Mutating a nanobody against a helix-turn-helix protein

The target is a helix-turn-helix domain-containing protein: MSQQRFLTLADVAEILSISVPQARAMVRSGELPAIQVGGRGQWRVEKAKLEEYIQRGYERTQHAVREGTLQ

The starting binder is a nanobody, numbered sequentially along its chain: EVQLVESGGGVVQPGGSLRLSCAASGFTSDLSIMYWYRQAAGIERELIASITSSGITQYVDSVKGRFTISRDNSENTMYLQMNSLRAEDTGLYYCAKLDLYRRSSGPRLSNRQYWGQGTLVTVSS

Structure prediction before any mutation:
Amino acid sequence: MSQQRFLTLADVAEILSISVPQARAMVRSGELPAIQVGGRGQWRVEKAKLEEYIQRGYERTQHAVREGTLQ
Amino acid sequence: EVQLVESGGGVVQPGGSLRLSCAASGFTSDLSIMYWYRQAAGIERELIASITSSGITQYVDSVKGRFTISRDNSENTMYLQMNSLRAEDTGLYYCAKLDLYRRSSGPRLSNRQYWGQGTLVTVSS
Repeated sequence: MSQQRFLTLADVAEILSISVPQARAMVRSGELPAIQVGGRGQWRVEKAKLEEYIQRGYERTQHAVREGTLQ
Repeated sequence: EVQLVESGGGVVQPGGSLRLSCAASGFTSDLSIMYWYRQAAGIERELIASITSSGITQYVDSVKGRFTISRDNSENTMYLQMNSLRAEDTGLYYCAKLDLYRRSSGPRLSNRQYWGQGTLVTVSS
């Protein structure tokens, strides 16, 4: 059985092809839901939350493109 | 490496139902999102529904309450149950899969989106 489905900021950055500072900004702002763990407050992102973030991004982008092309 | 094959399209009267299937083969990531798109004649392909690996679904407004996306991990298959079909639902329906990788010695993650060939749905009397 695999371990819990949490990702580090480095994992998120790699998956999204962004920098670690950008990933940190996303979780600090709440744009990407995350928790802090351990005594040093390390960020962890649930795999499901990252998938939902990407899923919502596809929908928003399609909506924006369709609205723009109709103008 | 991933191959997607849709099936279940056909001709149905307004108000009818169809169930589409999308069988995936080849290597798959445990982090993935699967999608149904449709394309009517003369129109750009439209995302209509999606489902995450954990089962979280999203739908565009035009199909909410009428279409249900689901996923059977044991069969590596995604489904689209289409109820209360309307003439406007006519089109070519495609499944798509976005595989997400993290790290490891394997290939670096690229936004690899795979497409099926499509299955035709015609809603007419």

All structures and outcomes here are computed predictions, and none has been tested in the lab.

Does I56→T/L109→P bring about stronger predicted binding than the starting design has? Yes, it does. In CDR2, threonine keeps isoleucine's contact with target E52 and its backbone hydrogen bond to target Q55, while adding a hydrogen bond to E52. A hydroxyl plausibly suits this polar spot. Binder position 109, in CDR3, has no steady target contact before or after, but proline could stiffen the loop, so neither mutation can claim the credit alone. This variant becomes the parent sequence.

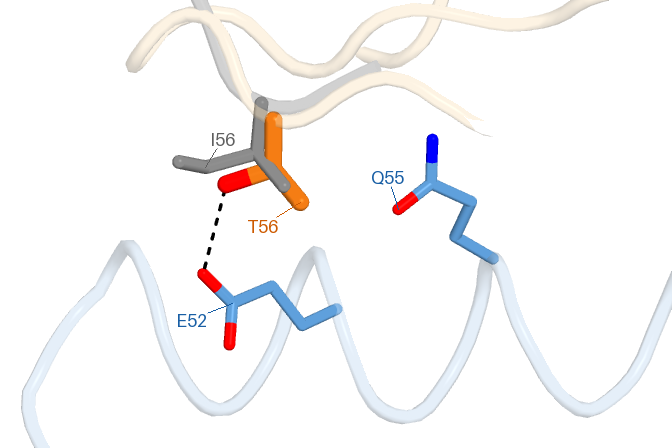
I56→T beside target E52 and Q55, with the old side chain in gray, the new one in orange and target residues in blue. Here and below, any dashes link polar atoms that lie close in one sampled model; a bond that most other predictions lack is treated as absent in the text.

Would you expect L98→Y to help the binder engage the target? No, it is predicted to hinder engagement. This CDR3 leucine rests against target Y58. Tyrosine instead meets target I54 and hydrogen-bonds to the backbone of target I15, while binder N111 loses its own bond to that backbone and binder R103 its backbone bond to target E14. The larger ring seems to unsettle its neighbors, and leucine stays.

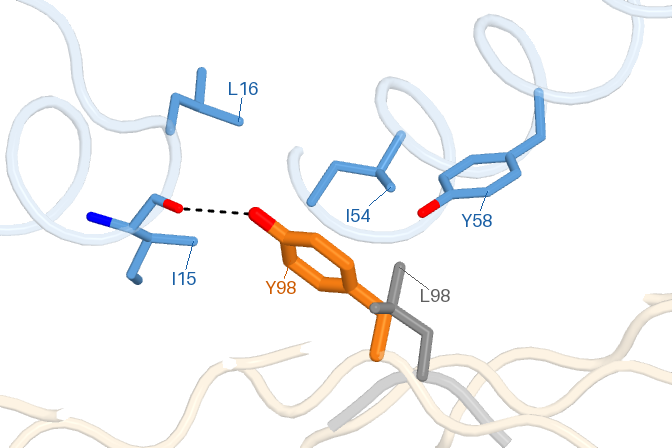
L98→Y with target I15, L16, I54 and Y58.

Could Y101→G give the binder a tighter hold? No, the predicted hold is looser. The CDR3 tyrosine only grazes target I15, and glycine makes no steady contact. Next door, however, binder R102 loses touch with I15, and binder R103 loses its backbone hydrogen bond to target E14. Glycine may leave the loop too flexible to position these arginines.

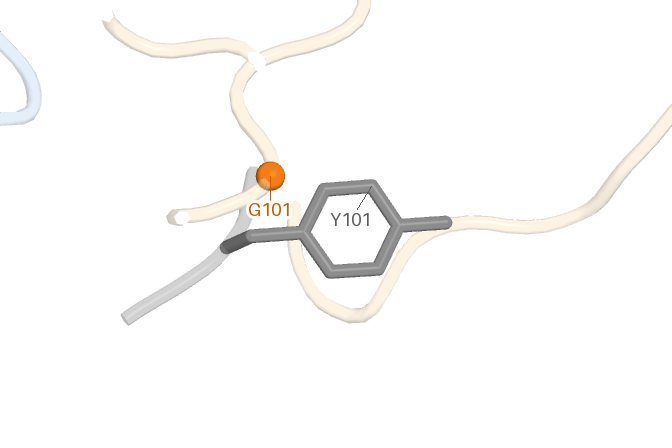
Y101→G, with no target residue near enough to draw.

After S32→G/Y59→R, does predicted binding go down? Yes, it does. Binder position 32 in CDR1 keeps its backbone hydrogen bond to target E51, which needs no side chain, while position 59 in CDR2 gives up a faint contact with target E59. Over in CDR3, R102 again leaves target I15 and R103 loses its backbone bond to target E14. The local contacts don't explain those losses or show which mutation is responsible.

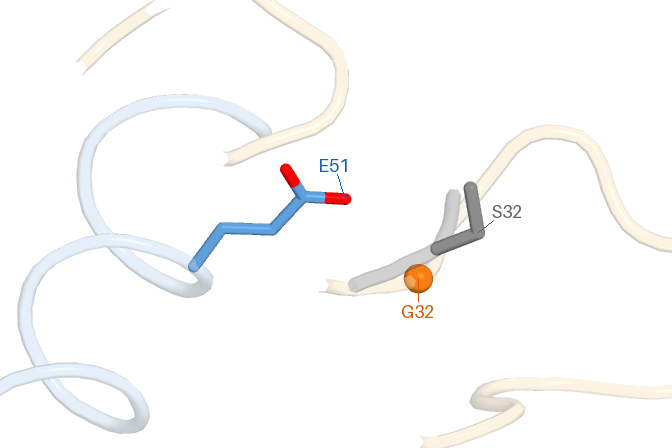
S32→G beside target E51.

Is predicted binding lower or higher after L31→K/S54→D? Far lower. In the parent sequence, L31 in CDR1 lies against target K47 and E51, and S54 in CDR2 brushes target A48 and E51. The variant cannot be placed reliably on the target, so its contacts are unknown. Repulsion is one possible cause, since the mutations would put a positive charge near K47 and a negative one near E51.

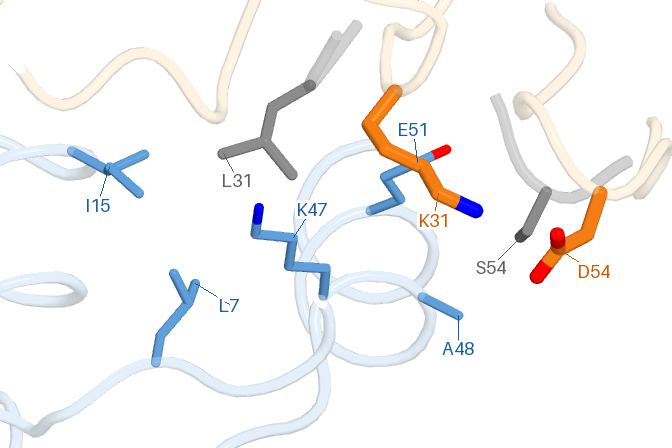
L31→K/S54→D with target L7, I15, K47, A48 and E51.

Does I51→Y/Q58→T bind more strongly than the parent sequence? No, predicted binding weakens. Both CDR2 positions keep their contact with target Q55, marginal at 51 and closer at 58. Around them, binder S54 gains contact with target A48 and hydrogen bonds to target E51, but binder S32 and S53 lose backbone bonds to E51, as binder S50 does to Q55. That suggests a less favorable seating of the loops, which either mutation could cause.

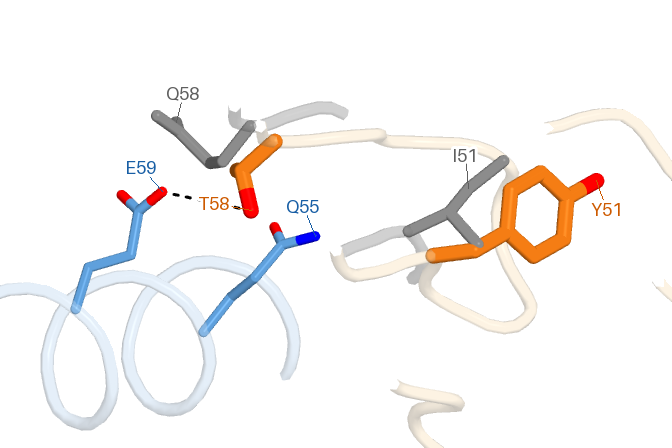
I51→Y/Q58→T with target Q55 and E59.

Would you expect T57→A to help the binder engage? No, predicted engagement seems unaffected. Threonine and alanine both just skim target Q55, and binder T52 picks up a contact with target E52. The side chain at this CDR2 position apparently contributes little, and the mutation is not carried forward.

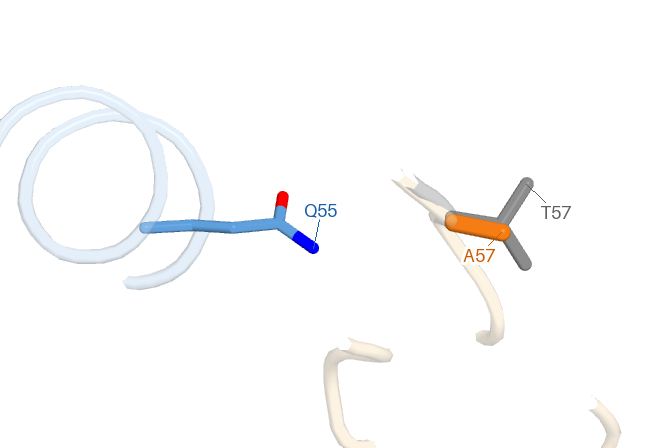
T57→A beside target Q55.

Could Q58→R tighten the hold on the target? Yes, a tighter hold is predicted. Glutamine leans on target Q55, whereas arginine extends along target Q55, R56 and E59 and forms a salt bridge with E59. Its length and positive charge probably let it reach that acid, outweighing the contact that binder I33 loses with Q55. The mutation joins the parent sequence.

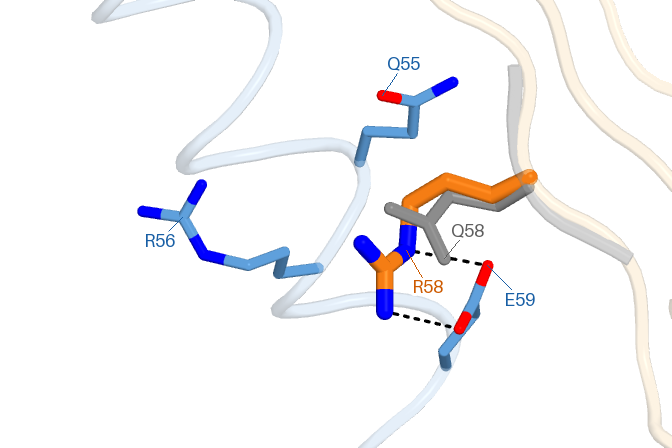
Q58→R with target Q55, R56 and E59.

Does predicted binding drop after N111→L? No, it stays level. In CDR3, asparagine's hydrogen bond to the backbone of target I15 gives way to a nonpolar contact with the same residue. Binder D30 gains a backbone bond to target K47 and binder P109 meets target E14, but binder L100 leaves target I54 and binder R102 no longer nestles against target L7 and D11. Gains and losses appear to cancel, and asparagine stays.

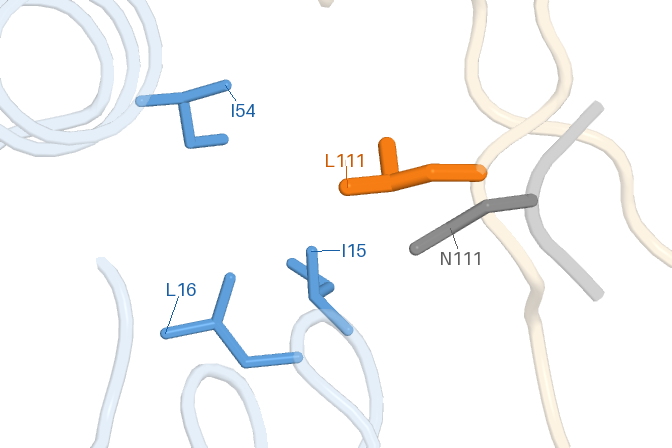
N111→L with target I15, L16 and I54.

Is predicted binding lower or higher after T52→S? Neither, it is essentially the same. Lacking threonine's methyl group, this CDR2 residue still touches target E51 but loses target Q55, which binder I33 now reaches. Backbone hydrogen bonds to the target disappear at binder S50 and S53, and appear at S54. The interface seems able to adjust to the smaller residue, and the parent sequence is unchanged.

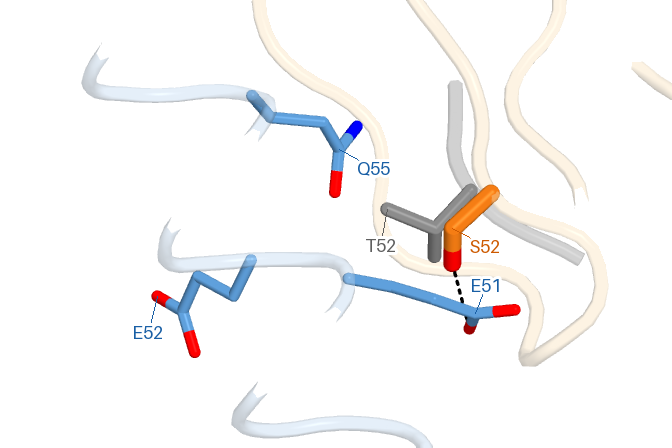
T52→S with target E51, E52 and Q55.

Does R58→A bring about stronger binding? No, predicted binding weakens. Alanine still touches target Q55 but loses target R56 and E59, including the salt bridge. This supports the idea that arginine's value lies in its reach and charge, since glutamine, threonine and alanine all manage the Q55 contact too.

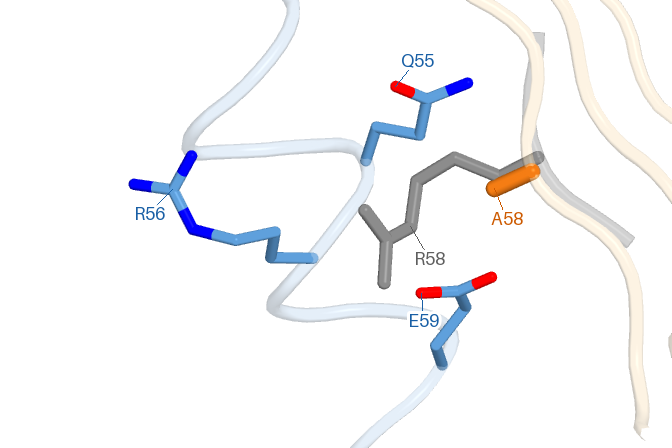
R58→A with target Q55, R56 and E59.

Would you expect S50→Y/T52→R to help engagement? No, it is predicted to hinder it severely. In the parent sequence, binder S50 hydrogen-bonds to target Q55, and binder T52 fits against target E51 and Q55. No trustworthy bound arrangement emerges for the variant. Bulky side chains may not fit where CDR2 lies so close to the helix, even with an acid nearby for arginine, though the two mutations' effects cannot be separated.

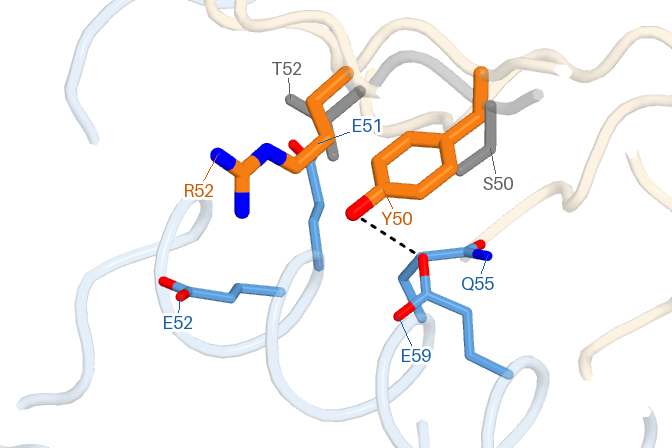
S50→Y/T52→R with target E51, E52, Q55 and E59.

Could L31→D/Y101→I give a tighter hold? No, the predicted hold stays similar, and neither mutation is kept. Aspartate trades leucine's contacts with target L7 and E51 for a salt bridge to target K47. However, it sits near the like charge of E51, and binder D30 loses its own bridge to K47, so there may be little net gain. Isoleucine at 101 drops tyrosine's light touch on target I15, as glycine did, hinting that glycine's problem lies in loop shape.

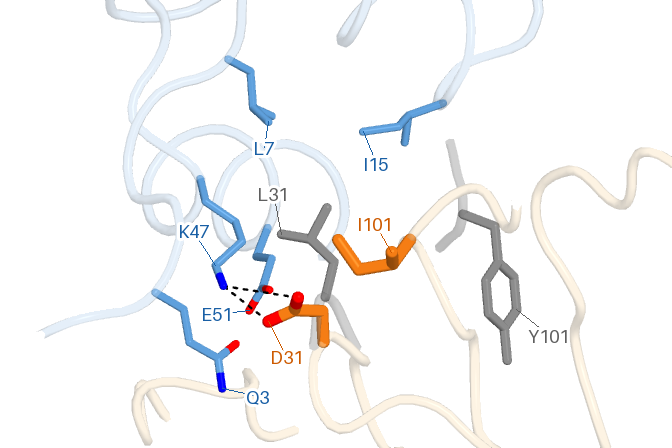
L31→D/Y101→I with target Q3, L7, I15, K47 and E51.

With L31→M/S110→G, does predicted binding fall? No, it rises instead. Methionine keeps leucine's contacts with target L7 and K47 and exchanges target E51 for I15, plausibly a better partner for a flexible, nonpolar chain. In CDR3, glycine brushes target E14 and I15 where serine had no steady contact, and binder P109 settles against E14. Framework E46 also meets target R66, while binder S53 loses its backbone bond to E51. Either mutation may drive the gain, and both enter the parent sequence.

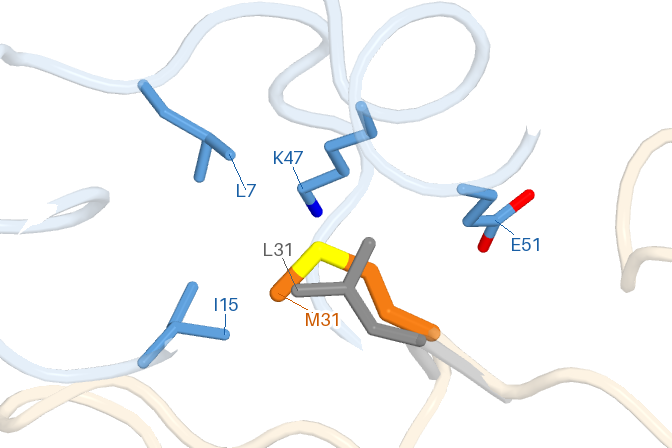
L31→M with target L7, I15, K47 and E51.

Is predicted binding lower or higher after I51→V/R102→S? Neither, it is about the same. Binder position 51 remains at the fringe of target Q55. Serine at 102 still touches target D11 and I15 but loses target L7 and the salt bridge to D11. Removing a positive charge near target K47 may compensate, as may a new hydrogen bond from binder S104 to D11. The parent sequence stands.

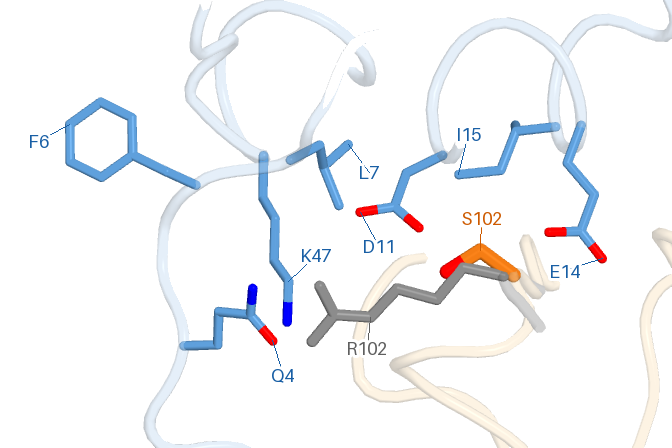
R102→S with target residues including L7, D11, I15 and K47.

Does L100→I bind more strongly than the parent sequence? No, predicted binding weakens. Both isomers contact target I15 and I54, so their own contacts don't explain the result. Branching closer to the backbone may nudge the neighbors: binder M31 shifts from target I15 to target L50 and E51, while target E14 loses its salt bridge with binder R103 and its contact with binder P109. Leucine stays.

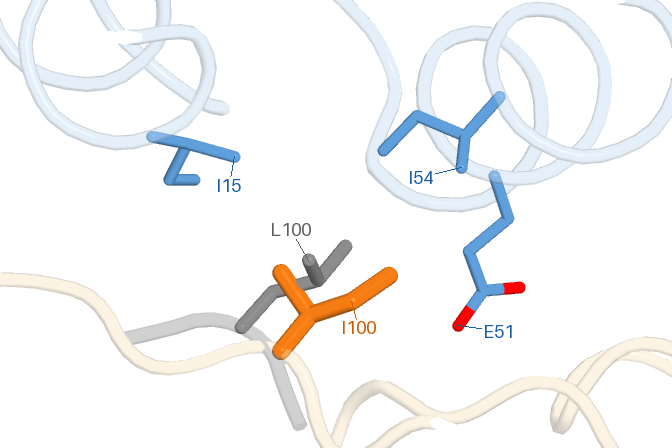
L100→I with target I15, E51 and I54.

The best design overall carries L31→M/I56→T/Q58→R/L109→P/S110→G. Its interface is modelled with confidence, and it is predicted to bind far better than the starting design.

Its sequence is: EVQLVESGGGVVQPGGSLRLSCAASGFTSDMSIMYWYRQAAGIERELIASITSSGTTRYVDSVKGRFTISRDNSENTMYLQMNSLRAEDTGLYYCAKLDLYRRSSGPRPGNRQYWGQGTLVTVSS

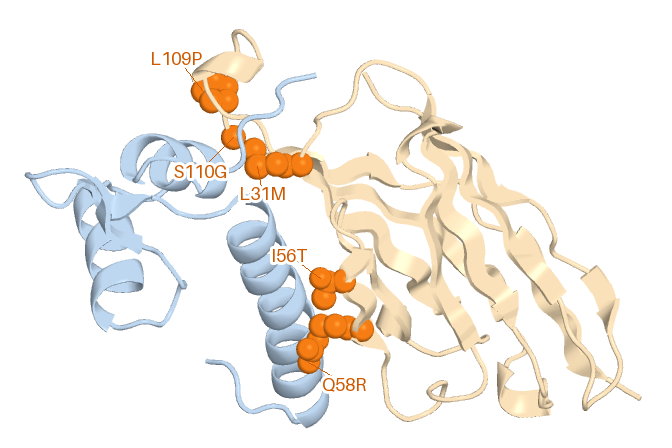
The final complex, with the target in pale blue, the binder in pale orange and the mutated side chains as orange spheres.

So what does this target want from a binder? Along its polar stretch of helix from E51 to E59, the predictions favor small hydroxyl-bearing residues at binder positions 50, 52, 53 and 56, which lie against or hydrogen-bond to target E51, E52 and Q55. At binder position 58 they favor a long, positive arginine that reaches target E59, the only gain traced to a single mutation.

Against target L7, I15, I54 and Y58, the predictions favor nonpolar side chains of a suitable shape, supplied by binder M31, I33, Y35, L98 and L100. Charge pairs border this patch, with binder D30, R102 and R103 facing target K47, D11 and E14 respectively, although the R102 bridge appears replaceable. Binder P109 and G110 belong to the favored design, but each arrived with another mutation.

The predictions argue against tyrosine at binder position 98, isoleucine at 100, glycine at 101 and alanine at 58. Above all, they disfavor bulky residues at 50 and 52 together, and lysine at 31 combined with aspartate at 54. A new contact seems worth having only when it costs the neighboring residues little.